The target was a bacterial STAS/SEC14 domain-containing protein, possibly a single domain of a longer chain, and the binder was an antibody Fv.

Target sequence: MPIKYSVSDDGHFINAVASGLVTAQEFIEYELAHAVDKRIRTPLYELLVIEPGAFRQIATEDISRVIEQRMDLPEPPVTHHCAIVVAESDYHAWDLAKFYEGMFRLHYPEVVIVFADPVTARIWLGMEKD

Starting Fv: VH: EVQLQQSGPELVQPGASVKISCKTSGYFLTGFPMHWVKQSHGKSLEWIGGINTETGKTSYKQSFKDKATLTVDKSSSTAYMELNSLTSEDSAVYYCATLLFAYWGQGTLVTVSA VL: DILLTQSPAILSVSPGERVSFSCRASQSVENDLHWFQQRINGSPRLLIEYATRLKSGIPSRFSGSGSGTDFTLTINSVESEDIADYYCQQSDELPFTFGSGTKLEIK

The site comprised the target's helical residues between Y91 and G102, the loop residues E88 and S89, and a stretch running from loop into helix between R56 and D62. Binder residues carry the prefix HC (heavy chain) or LC (light chain), and all others belong to the target. Numbering is sequential along each chain and follows no antibody scheme.

All structures and effects on binding were inferred computationally, and none was measured. Each mutant was built from, and compared with, the best design up to that point, called the working design.

HC F28W, in CDR-H1, left predicted binding about the same. The phenylalanine had rested against the target's F99, G102 and M103, whereas the tryptophan made no consistent contact. That this cost so little suggested a peripheral role for the position. The edit was not kept.

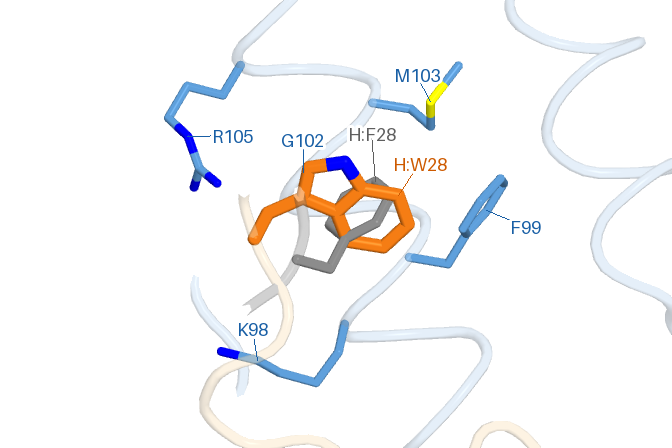
HC F28W near target K98, F99, G102, M103 and R105, with the old side chain gray, the new one orange and target residues blue. These views use one predicted model apiece and draw its polar contacts as dashes; a bond that most other predictions lack is treated as absent in the text.

HC G50F, in CDR-H2, made predicted binding much weaker. The glycine had formed a backbone hydrogen bond with target Y91, and the mutant could not be placed reliably on the target. Having no side chain, glycine probably left room for the tyrosine that a phenyl ring would have filled.

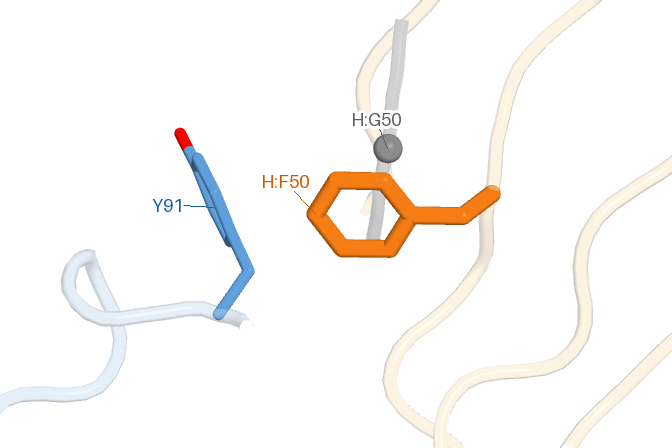
HC G50F with target Y91.

With HC N52S, also in CDR-H2, predicted binding was far weaker. The asparagine had hydrogen-bonded to the backbone of target E88 and lain against W94, but the mutant had no dependable binding mode. Serine, although polar, may have been too short to serve both partners.

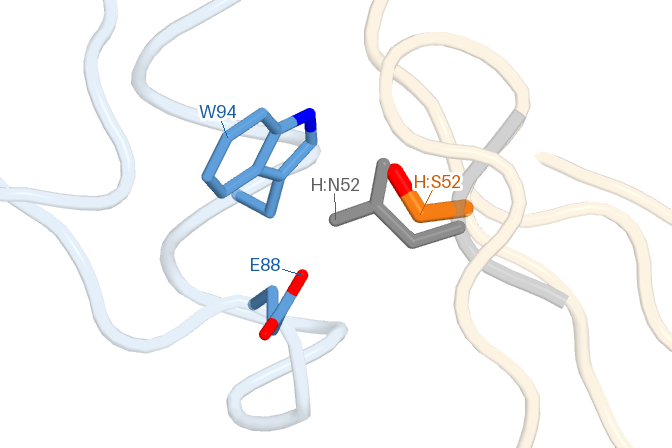
HC N52S, overlaid on the working design's pose, with target E88 and W94.

HC N52D also gave much weaker predicted binding and an uncertain placement. Aspartate matches asparagine in size, but cannot donate a hydrogen bond and would have brought negative charge close to target E88. Together, the two substitutions suggested that both the reach and the neutral amide of asparagine mattered.

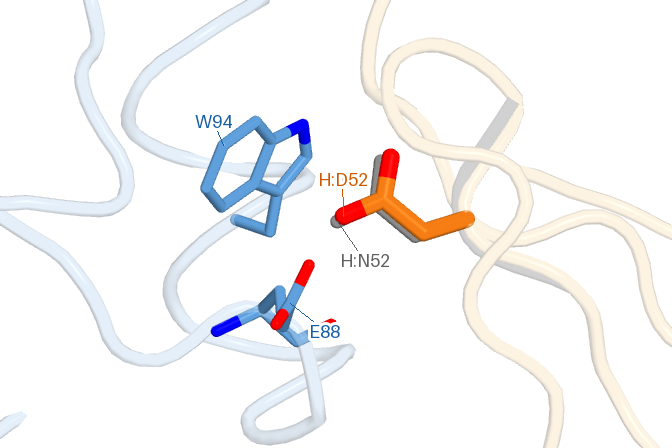
HC N52D, superposed on the working design's pose, with target E88 and W94.

HC A102I, in CDR-H3, strengthened predicted binding. The alanine had made no lasting contact, and the isoleucine only grazed target T60. Nearby, however, HC L99 gained contact with T60 and F99, and HC L100 packed against D95, while LC F96 lost contact with Y91. The branched side chain may have helped mainly by settling the short loop against the target. This mutant became the working design.

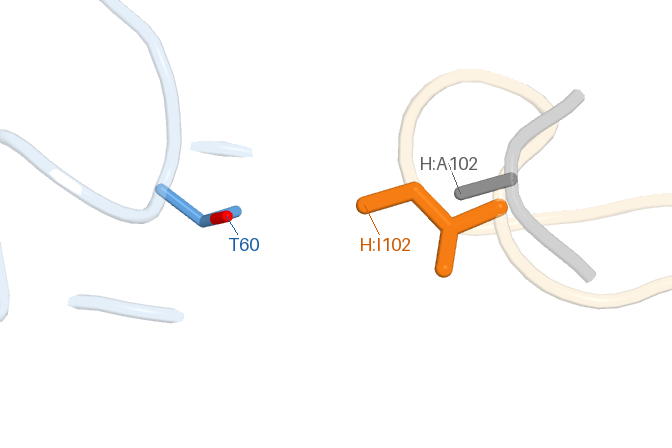
HC A102I with target T60.

Predicted binding was much weaker after HC L100F, in CDR-H3. The phenylalanine retained the leucine's contacts with target H92, D95 and L96 and its backbone hydrogen bond to D95, and it also reached T60. Its neighbor HC L99, however, lost hold of T60 and F99. The rigid ring appeared to fit at the expense of the rest of the loop, so an added contact did not mean a better interface.

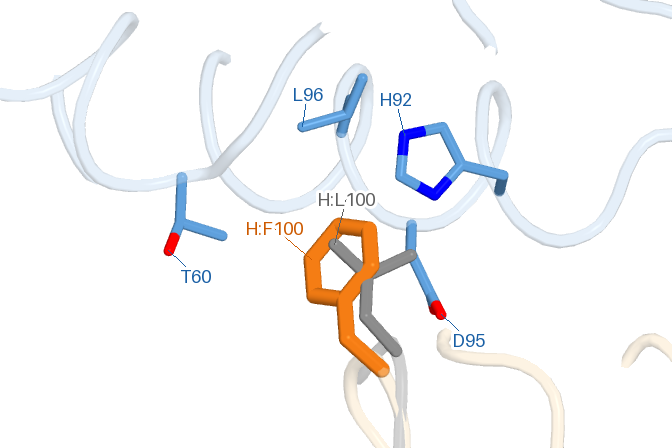
HC L100F with target T60, H92, D95 and L96.

HC T30E, in CDR-H1, had no appreciable effect on predicted binding. Both residues hydrogen-bonded to target K98 through the backbone, an interaction that needs no particular side chain. The glutamate formed no salt bridge with that lysine, and the existing one from HC E54 disappeared. Threonine was retained.

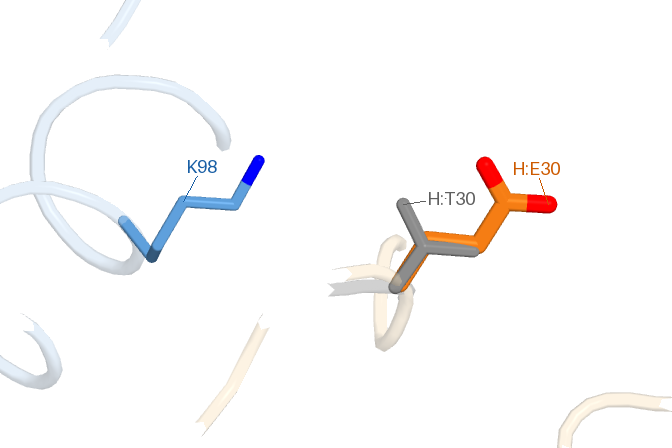
HC T30E with target K98.

For HC L100Y, predicted binding was far weaker. The leucine's fit against target H92, D95 and L96 gave way to a complex that could not be modelled with confidence. As with phenylalanine, an aromatic ring was probably too bulky here, and the hydroxyl would have needed further room and a polar partner.

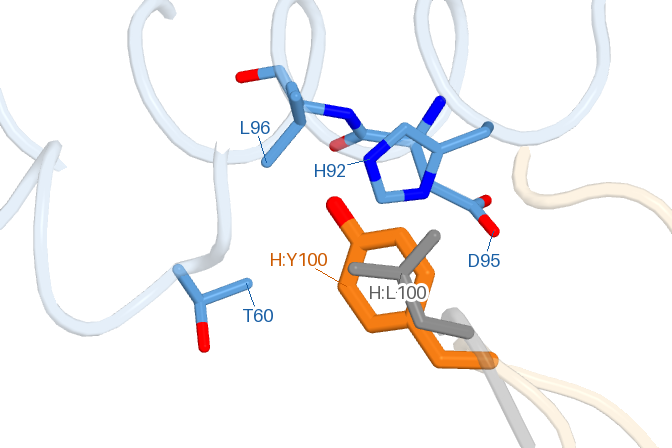
HC L100Y with target T60, H92, D95 and L96.

HC F32D, in CDR-H1, greatly weakened predicted binding. The phenylalanine had covered target D95, K98 and F99 along one face of the helix, and no reliable arrangement emerged without it. Aspartate removed a broad nonpolar surface and would have placed a like charge beside D95, for which the nearby K98 apparently could not compensate.

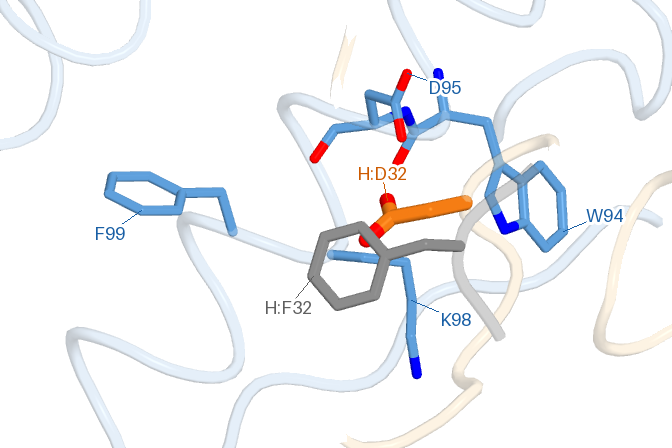
HC F32D, laid onto the working design's pose, with target W94, D95, K98 and F99.

HC T98K, in CDR-H3, led to weaker predicted binding. The threonine had lightly brushed target D95, but the lysine made no stable contact, despite its complementary charge. HC P33 lost contact with D95, and HC L99 with T60 and F99, while LC D32 gained packing against R56 and LC F96 against Y91. The long side chain seemed to disturb the seating of the heavy-chain loops.

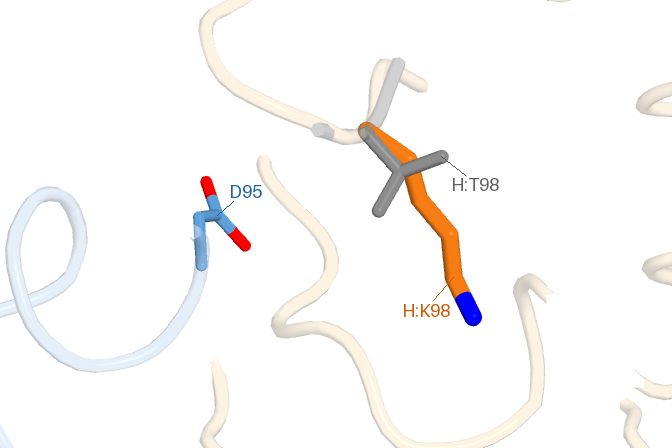
HC T98K with target D95.

When HC I102Y was introduced, predicted binding became much weaker. The isoleucine had sat at the edge of target T60, and the tyrosine mutant had no well-defined position on the target. So slight a contact could hardly explain the loss, but the results with alanine, isoleucine and tyrosine were consistent with a space of limited size.

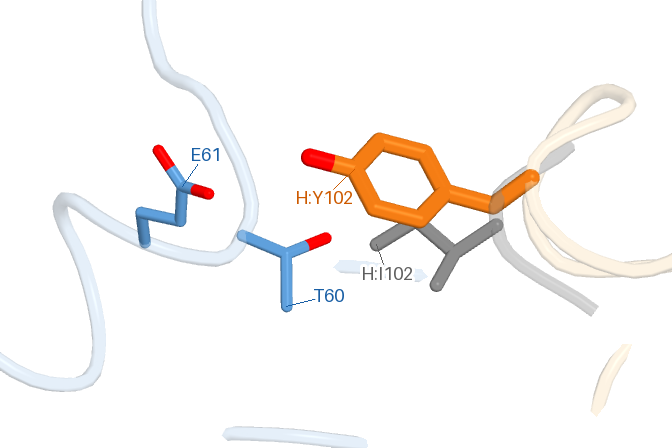
HC I102Y with target T60 and E61.

HC F32E made predicted binding far weaker. The ring's contacts with target D95, K98 and F99 were again replaced by an uncertain binding mode. Since glutamate fared no better than the shorter aspartate, the likely problem was the exchange of an aromatic surface for a negative charge, rather than reach.

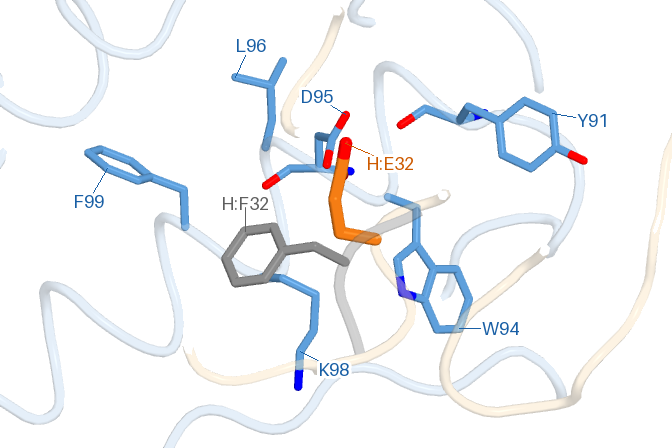
HC F32E, overlaid on the working design's pose, with target Y91, W94, D95, L96, K98 and F99.

With LC D32L, in CDR-L1, predicted binding was stronger. The aspartate had formed a salt bridge with target R56, and the leucine packed against that arginine instead. The salt bridge between HC E54 and K98 was also lost. Arginine has a sizeable nonpolar stem, and LC E30 already offered it a charged partner, so covering it may have been worth more than a second acid. The edit was carried forward.

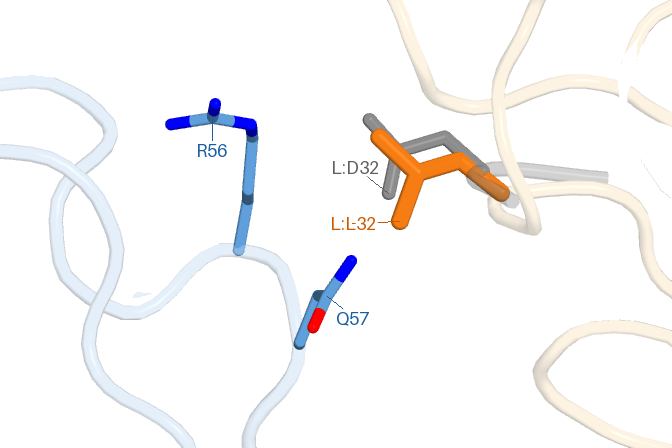
LC D32L with target R56 and Q57.

LC S56G, in CDR-L2, left predicted binding essentially unchanged. Serine and glycine each made only marginal contact with target E61, suggesting that the hydroxyl contributed little. The working design kept its serine.

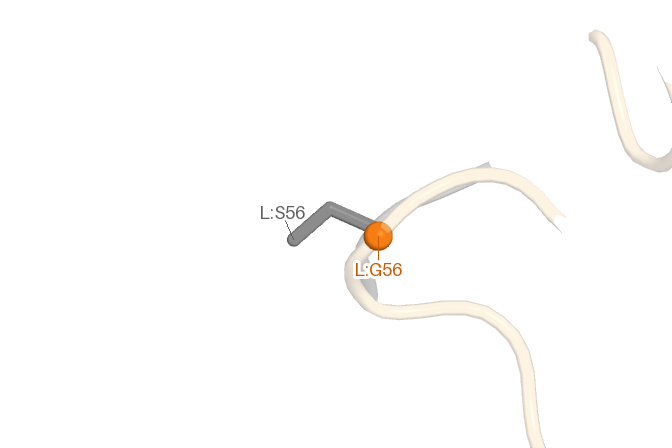
LC S56G, with no target residue close enough to be drawn.

HC K57F, in CDR-H2, yielded stronger predicted binding. The lysine had lain against target E88 without forming a salt bridge. The phenylalanine preserved that contact and extended it to S89 and Y91, and elsewhere HC F28 regained contact with F99. A flat ring probably covered this loop and the adjoining tyrosine better than a flexible, charged chain. The mutant replaced the working design.

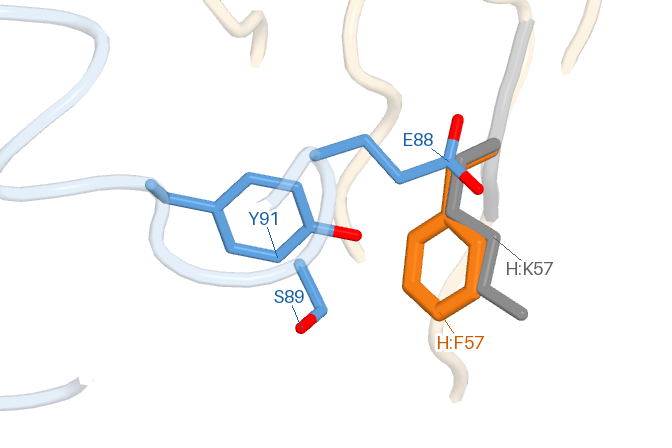
HC K57F with target E88, S89 and Y91.

HC G50D produced much weaker predicted binding. Where the glycine backbone had hydrogen-bonded to target Y91, the mutant gave no trustworthy model of the complex. Both a charged side chain and an aromatic one had thus been poorly tolerated, which pointed to a lack of space beside the tyrosine.

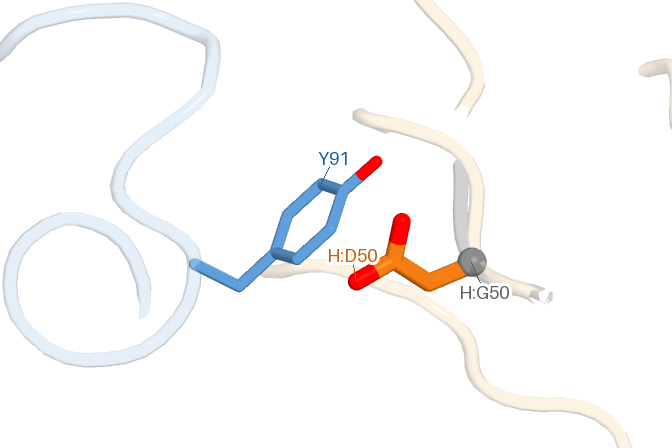
HC G50D, superposed on the working design's pose, with target Y91.

The best design overall combined HC A102I, HC K57F and LC D32L. Its predicted binding was much stronger than that of the starting Fv, and its interface was modelled with confidence.

Final Fv: VH: EVQLQQSGPELVQPGASVKISCKTSGYFLTGFPMHWVKQSHGKSLEWIGGINTETGFTSYKQSFKDKATLTVDKSSSTAYMELNSLTSEDSAVYYCATLLFIYWGQGTLVTVSA VL: DILLTQSPAILSVSPGERVSFSCRASQSVENLLHWFQQRINGSPRLLIEYATRLKSGIPSRFSGSGSGTDFTLTINSVESEDIADYYCQQSDELPFTFGSGTKLEIK

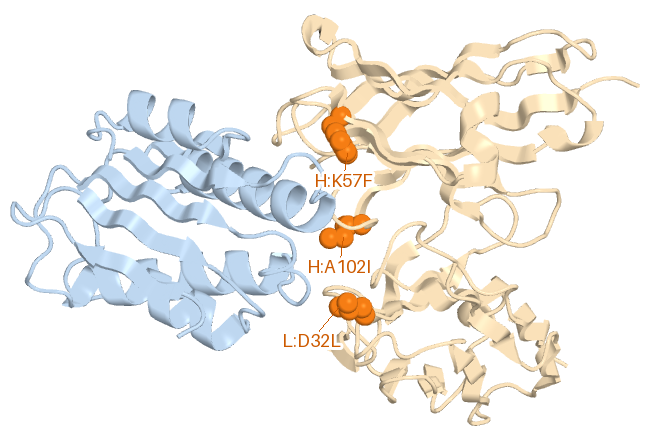
The whole final complex, with the target pale blue, the binder pale orange and side chains that differ from the start shown as orange spheres.

Overall, the predictions favored a close, largely nonpolar fit of the heavy chain to the target helix from Y91 to F99. They favored phenylalanine at HC 32 over D95, K98 and F99, leucine at HC 100 against H92, D95 and L96, and a medium-sized aliphatic residue at HC 102, alongside HC L99 at T60. Around target E88, Y91 and W94, they preferred glycine at HC 50, the asparagine amide at HC 52 and an aromatic ring at HC 57. On the light chain, leucine at LC 32 suited target R56 better than aspartate did.

Other modelled contacts were not tested by edits. These included HC P33, H35, T55 and S59 around target Y91, W94 and E88, LC Y50 between the R56–A59 loop and H92, and salt bridges from LC E30, R53 and K55 to target R56, D62 and E61, respectively. The like-charge pairing of LC E49 with target E61 also remained unexamined.

The predictions disfavored side chains at HC 50, acids at HC 32 and HC 52, a shorter side chain at HC 52, lysine at HC 98, and aromatic rings at HC 100 and HC 102. The edits at HC 28, HC 30 and LC 56 made little difference. Adding a charge opposite to a nearby target residue brought no predicted gain, whereas nonpolar side chains sized to the available space did.